Researcher: The target is an Actinomycetes protein annotated as "polyketide cyclase / dehydrase and lipid transport", possibly a single domain of it.

Target sequence: MPKNLEATVDILAAPERVWQIVSDLSRMPEFSPMTRKMIPLGTPKAGTWTVNWNKDGWKVWPTSSRIVRFEPEREFAFRMNENGTTWSFTLEPIANGTRLTERRDVSAGVRWPVRKVIDTVLGGEPAFEENLLDGMKKTLAAIKAAAEAA

Starting minibinder: SREEAVRRATAEFNRLIDAAPSDEEVVALSMPFFDKAIREFGLSMEDAQAVVVQSLGGYKERKARQ

This is the structural model for those sequences.
């Protein structure tokens, strides 16, 4: 059973600067280890569709999502069509910068697709889920590094 | 040839997405076409990805001019 995942980092940069980095979908491959490309079909905003390209070793496959929240300097969230999970980046101002939280939510209403596709394509849920949290931490560390380097 | 297969796959995907009634349908077409590009046009995974990405980029630009 997949579960909600969450990771948080404190960044020594203003929310405005962190937002500019996090909301630039063209830079997602720089930060997210399993993202090869994330392509919005229009200006990013609530309702915008994306087509995503993922990589795990030699495997490359597309997925799709819809941006569900796009609130400058506060939150960027998108819902995956294939499994109904929602990924989000939430920004909170703190005394000396920004607290950035990345979440993968599988909460109520999520319906898993036919098991055969998941087992064949994804290599089984448990191994994939363990790697996701490590990837989320790497993504946050990379975003922190980029925001603080300017 | 590889180049011709890429051109044929690109042309076909462009026809499909230009005929699509909405962005939702364009999105829905992308994963099946990635598989079709590999299976029917004989493209590598890298070339199939490039076809879909390039065509979606063109679609986005054409939509922005409307």
């Amino acid at each position: 059973m997949p579960k909600n995942l969450e990771a948080t980092v404190d960044i020594l940069a203003a929310p405005e600067r962190v937002w500019q980095i996090v909301s630039d979908l063209s830079r997602m491959p720089e930060f997210s280890p399993m993202t090869r490309k994330m392509i919005p079909l229009g200006t990013p905003k609530a309702g915008t569709w994306t087509v995503n390209w993922n990589k795990d070793g030699w495997k490359v496959w597309p997925t799709s999502s819809r941006i569900v929240r796009f609130e400058p300097e506060r939150e960027f969230a998108f819902r995956m069509n294939e499994n109904g999970t929602t990924w989000s980046f939430t920004l909170e101002p703190i005394a000396n910068g920004t607290r950035l939280t990345e979440r993968r939510d599988v909460s109520a209403g999520v319906r898993w697709p036919v098991r055969k596709v998941i087992d064949t394509v994804l290599g089984g849920e448990p191994a994939f889920e363990e790697n996701l949290l490590d990837g989320m931490k790497k993504t946050l560390a990379a975003i922190k590094a980029a925001a603080e380097a300017a | 040839s590889r180049e011709e297969a890429v051109r044929r796959a690109t042309a076909e995907f462009n026809r499909l997405i230009d005929a699509a009634p909405s962005d939702e349908e364009v999105v829905a077409l992308s994963m099946p076409f990635f598989d079709k590009a590999i299976r029917e046009f004989g493209l590598s995974m890298e070339d199939a990805q490039a076809v879909v990405v390039q065509s979606l980029g063109g679609y986005k630009e054409r939509k922005a001019r409307q």

Modeller: Every structure and outcome we discuss is computed, and none is measured.

Researcher: Suppose the binder carries Q49D and L56I, both in helix 3. Does it become a poorer binder?

Modeller: Yes, it is predicted to be poorer. Aspartate shortens the side chain at 49 and adds a negative charge, while isoleucine brings a branch next to the backbone at 56. Both generally suit a helix less well than the residues they replace. Neither the start nor this mutant docks reliably, so contacts offer no explanation.

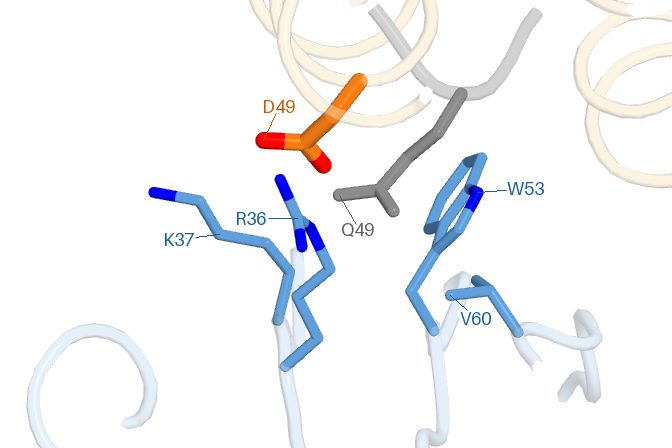
Binder edit Q49D near target R36, K37, W53 and V60, with the old side chain gray, the new one orange and target residues blue. Here and below, any dashes link polar atoms that lie close in one sampled model; the discussion ignores those that don't recur across predictions.

Researcher: Say what D23P and E24Q, in helix 2, do to the interaction.

Modeller: They loosen it, by prediction. The pair removes two negative charges, and proline restricts the backbone near the start of the helix. The mutant's placement is uncertain, and I cannot separate the two edits.

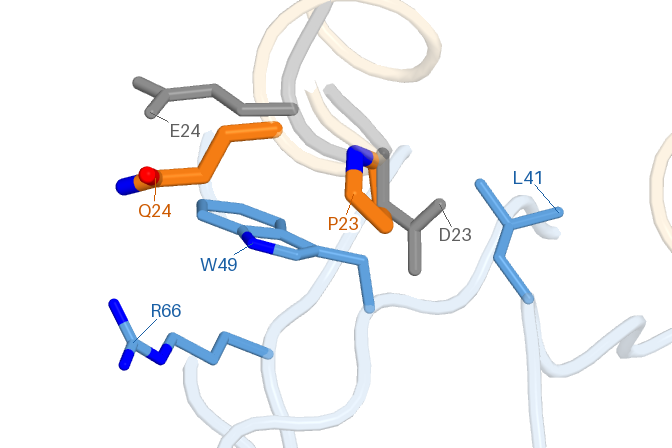
Binder edits D23P and E24Q, with target L41, W49 and R66.

Researcher: Does E24L undermine the running best, which is still the starting design?

Modeller: Yes, predicted binding is weaker. Leucine replaces a charged side chain with a greasy one, which usually helps only if it can be buried. No dependable docking emerges to show whether it is.

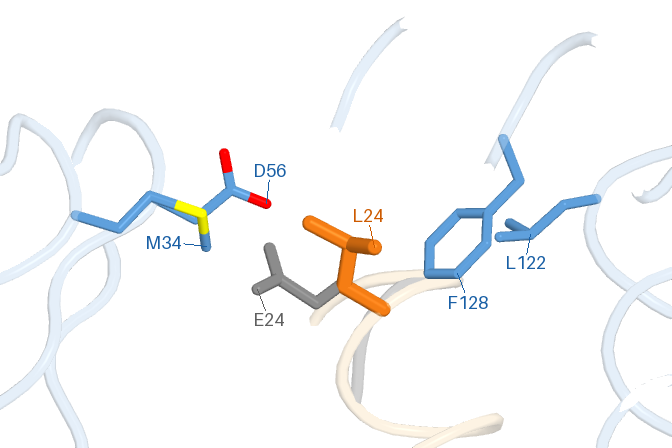
E24L with target M34, D56, L122 and F128, the old binder laid onto the new pose.

Researcher: Does the binder bind better with D23L?

Modeller: No, it is expected to bind worse. Aspartate is often favorable near the start of a helix, so losing it may cost the binder some local stability. That is an inference from general chemistry, since the interface remains undefined.

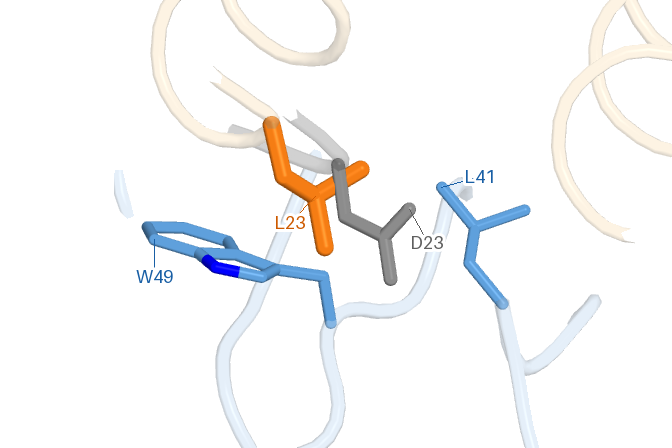
Binder edit D23L, with target L41 and W49.

Researcher: Suppose S30R is present in helix 2. Is the binder poorer?

Modeller: Yes, poorer in the prediction. A small serine becomes a long, positively charged arginine, which needs room and a polar partner or water. Without a trustworthy complex, I cannot say whether size or charge is the trouble.

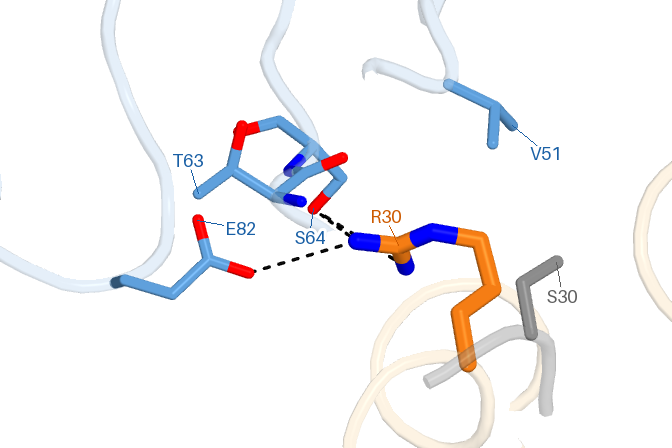
Binder edit S30R, with target V51, T63, S64 and E82.

Researcher: What does Q49D do on its own?

Modeller: It loosens the modelled interaction. This edit is therefore unfavorable even without L56I, whose own effect stays unknown. The docking is again unresolved, though the result suggests that a short acidic side chain is a poor fit for binder position 49.

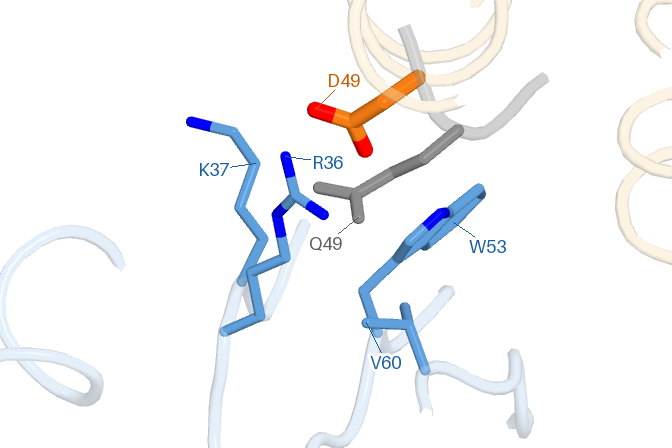
Binder edit Q49D, with target R36, K37, W53 and V60.

Researcher: Does V27T, in helix 2, undermine the running best?

Modeller: Yes, the prediction is worse. Threonine has nearly the shape of valine, with a hydroxyl replacing a methyl group. That hints at a preference for a nonpolar side chain here, although there are no reliable contacts to confirm it.

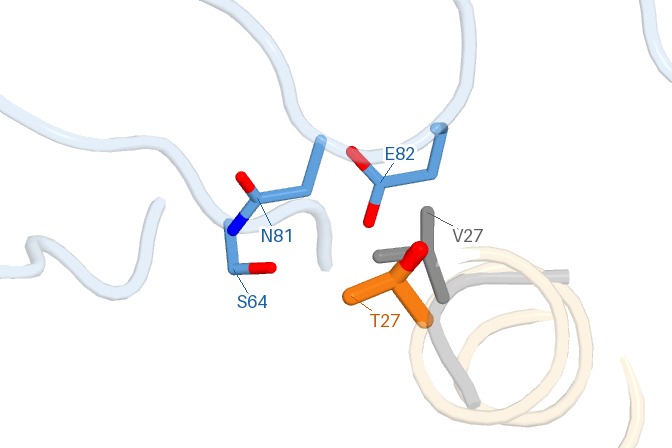
V27T with target S64, N81 and E82, the old binder laid onto the new pose.

Researcher: Does the binder bind better with K63E, near the end of helix 3?

Modeller: No, predicted binding is about the same. Reversing this charge makes little difference, and the binder still has no clear place on the target. The starting design remains the running best.

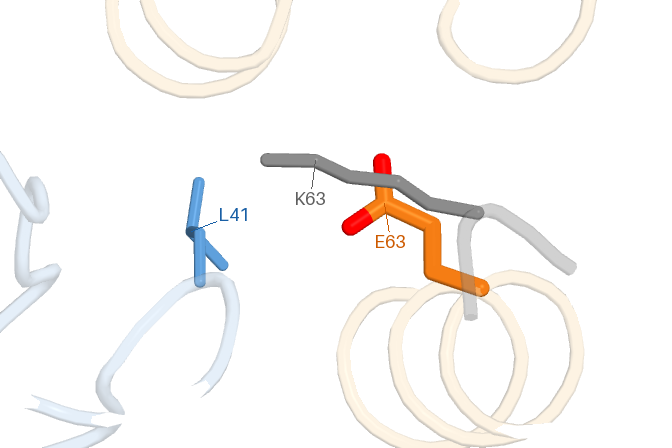
Binder edit K63E, with target L41.

Researcher: Suppose we have E24Y. Does that make a poorer binder?

Modeller: No, it is computed to be about as good as before, and it is not kept. Tyrosine is tolerated where leucine is not, so losing the glutamate's charge is not necessarily harmful. The docking is too uncertain to explain the difference.

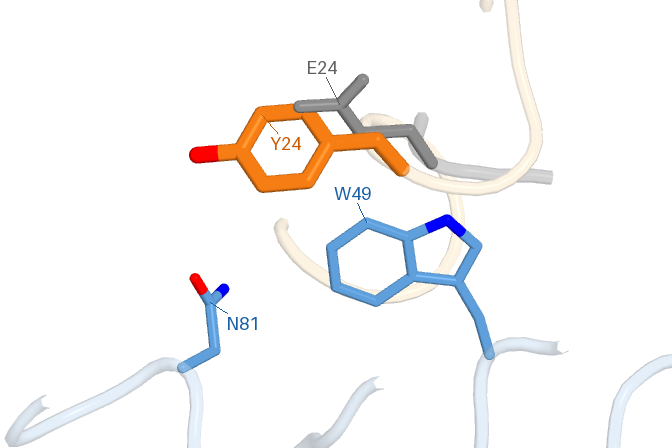
Binder edit E24Y, with target W49 and N81.

Researcher: Say what K60V, in helix 3, does to the interaction.

Modeller: It tightens the predicted interaction, and the binder now takes up a well-defined position. The new valine rests against L41 in a target loop. A compact hydrocarbon side chain plausibly suits that leucine better than a flexible, charged lysine, although the lysine has no dependable contacts for comparison. This mutant becomes the running best.

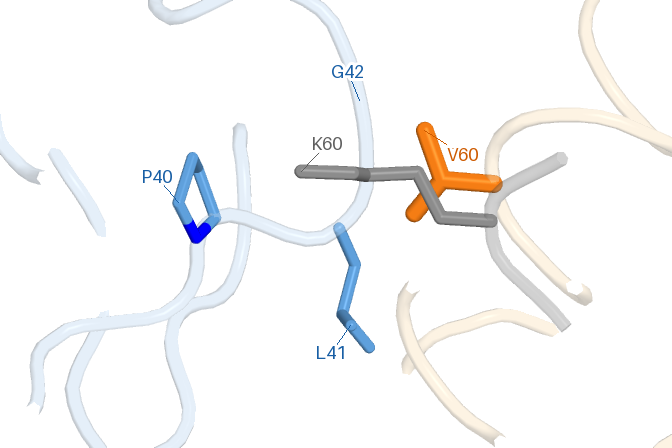
Binder edit K60V, with target P40, L41 and G42.

Researcher: Does D23F undermine what the running best does well?

Modeller: Yes, predicted binding is far worse. Binder D23 lies against target L41 in the running best, and with phenylalanine there the complex loses its defined arrangement. The ring may be too bulky, or the helix may miss its aspartate. Leucine also fares poorly at 23, so a hydrophobic neighbor on the target does not guarantee that a hydrophobic edit will help.

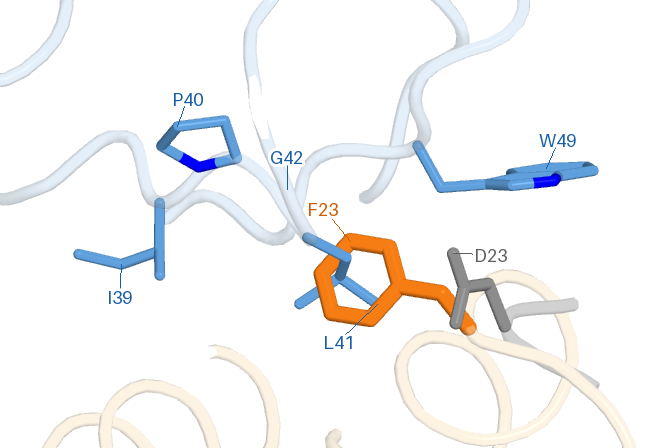
D23F with target I39, P40, L41, G42 and W49, the mutant laid onto the earlier design's pose.

Researcher: Does the binder bind better with Q49M?

Modeller: Yes, it is predicted to bind better. The glutamine touches target W53. Methionine keeps that contact and also reaches target R36 and K37, on a neighboring strand. Those residues are charged at their tips but have hydrocarbon stems, and a flexible nonpolar side chain can lie along them and the tryptophan ring. That could also explain why the short, charged aspartate does poorly, despite the positive charges in this patch. Q49M joins K60V in the running best.

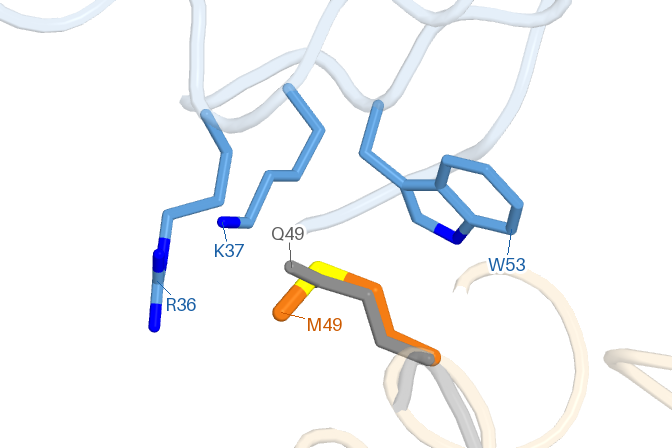
Binder edit Q49M, with target R36, K37 and W53.

Researcher: Suppose E24R and V53T are added together. Is the binder poorer?

Modeller: No, it is predicted to be far better, and both edits are carried forward. Binder V53 sits against target I39 and W53. The threonine keeps the I39 contact and forms a hydrogen bond to that tryptophan, adding a polar interaction with little change in size. At binder position 24, the glutamate touches target W49, whereas the arginine ends up near target R111, a pairing of like charges that would not normally help.

The whole binder also shifts. Its D23, V26 and V27 leave target L41. D23 gains a salt bridge with target R66, and V27 meets the target's loop residues N81 and E82. The gain may come from this new seating, but I cannot assign it to either edit alone.

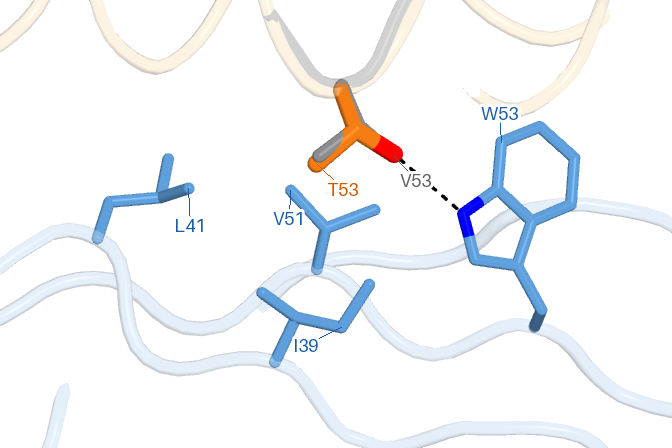
V53T with target I39, L41, V51 and W53, the old binder laid onto the new pose.

Researcher: Say what E46Y and L56W, both in helix 3, do to the interaction.

Modeller: They loosen it greatly in the prediction. Binder E46 has a salt bridge with target R36, which the tyrosine trades for a hydrogen bond to the backbone of target W58 and contact with target V60. Binder L56 touches target V51, and the tryptophan spreads onto target I39 and W53 as well.

Despite those additions, the binder moves, losing the bridge from its D23 to target R66 and the contact of its V27 with target N81. The large rings may be displacing it, or the lost salt bridges may matter most. Neither edit is isolated, and neither is kept.

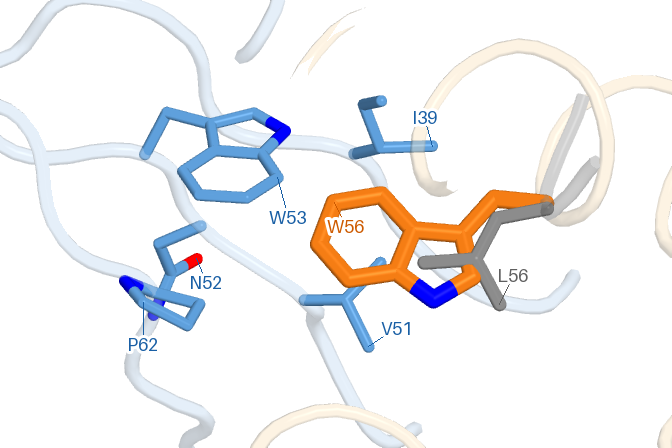
L56W with target I39, V51, N52, W53 and P62, the old binder laid onto the new pose.

Researcher: Do F34Y, in helix 2, and T53V undermine the running best?

Modeller: Yes, predicted binding is worse. Binder F34 nestles among target W53, V60 and P62. Tyrosine still touches the tryptophan and proline, but now meets the valine through a backbone hydrogen bond. Restoring valine at binder position 53 replaces the hydrogen bond to target W53 with a nonpolar contact.

The binder slides toward its earlier seating, with D23 and V26 back on target L41 and the bridge to target R66 gone. That fits a role for the threonine hydroxyl in positioning the binder, though F34Y could also contribute.

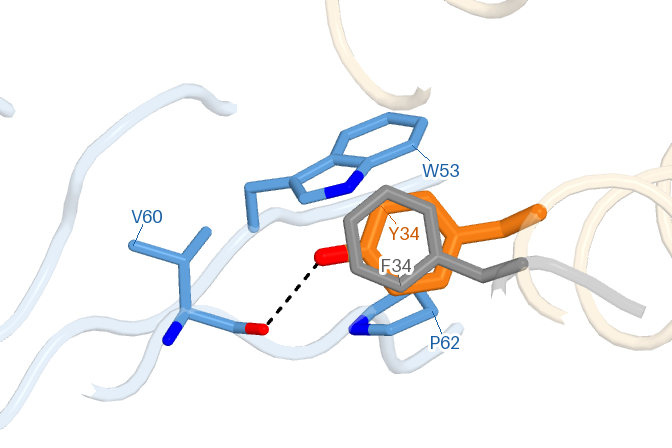
Binder edit F34Y, with target W53, V60 and P62.

Researcher: Does the binder bind better with T53W?

Modeller: No, it is expected to bind far worse. The new tryptophan touches target K37 and I39, but the hydrogen bond to target W53 disappears. Binder D23 again leaves target W49 and R66 for L41. Binder R24 is still present, so it cannot hold the favored arrangement by itself. I infer that position 53 needs both threonine's small size and its hydroxyl.

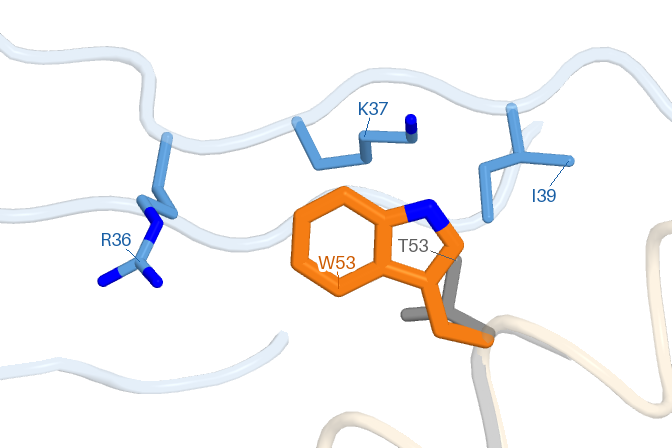
T53W with target R36, K37 and I39, the old binder laid onto the new pose.

Researcher: Which design is best overall?

Modeller: The one carrying E24R, Q49M, V53T and K60V. It is predicted to bind far better than the start, with a confidently modelled interface.

Final sequence: SREEAVRRATAEFNRLIDAAPSDREVVALSMPFFDKAIREFGLSMEDAMAVVTQSLGGYVERKARQ

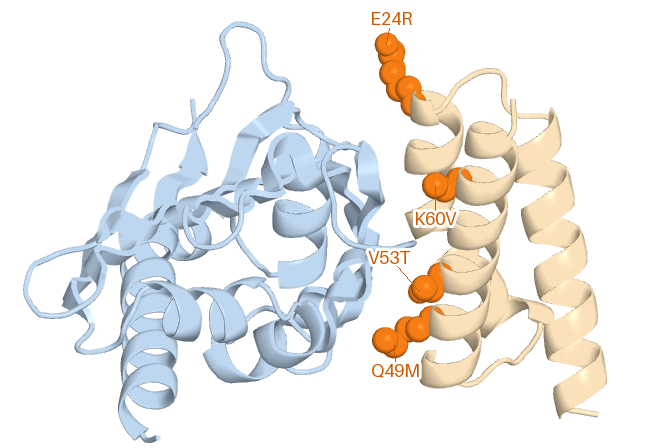
The whole final complex, with the target pale blue, the binder pale orange and side chains that differ from the start as orange spheres.

Researcher: What does this target want from a binder?

Modeller: The predictions favor two helices laying mostly nonpolar side chains across the target's strands. Binder F34, M49 and V52 gather around target W53, with the flexible M49 extending along R36 and K37. Binder V27, Y59 and V60 cover target W49, so that valine at 60 has changed partners from L41. Binder M31 meets target W61 and P62, M45 meets target V60, and L56 meets target V51.

A few polar side chains appear to set the position: a small hydrogen-bonding threonine at binder 53 for target W53, and acids at binder 23 and 46 for target R66 and R36. Binder R24 belongs to the best design, but its own benefit is unproven.

The predictions argue against large hydrophobic residues at binder 23, leucine at 24, threonine at 27, arginine at 30, aspartate at 49 and tryptophan at 53. The paired aromatic edits at 46 and 56 also fare badly. Extra bulk can add local contacts while moving the binder away from its best predicted fit.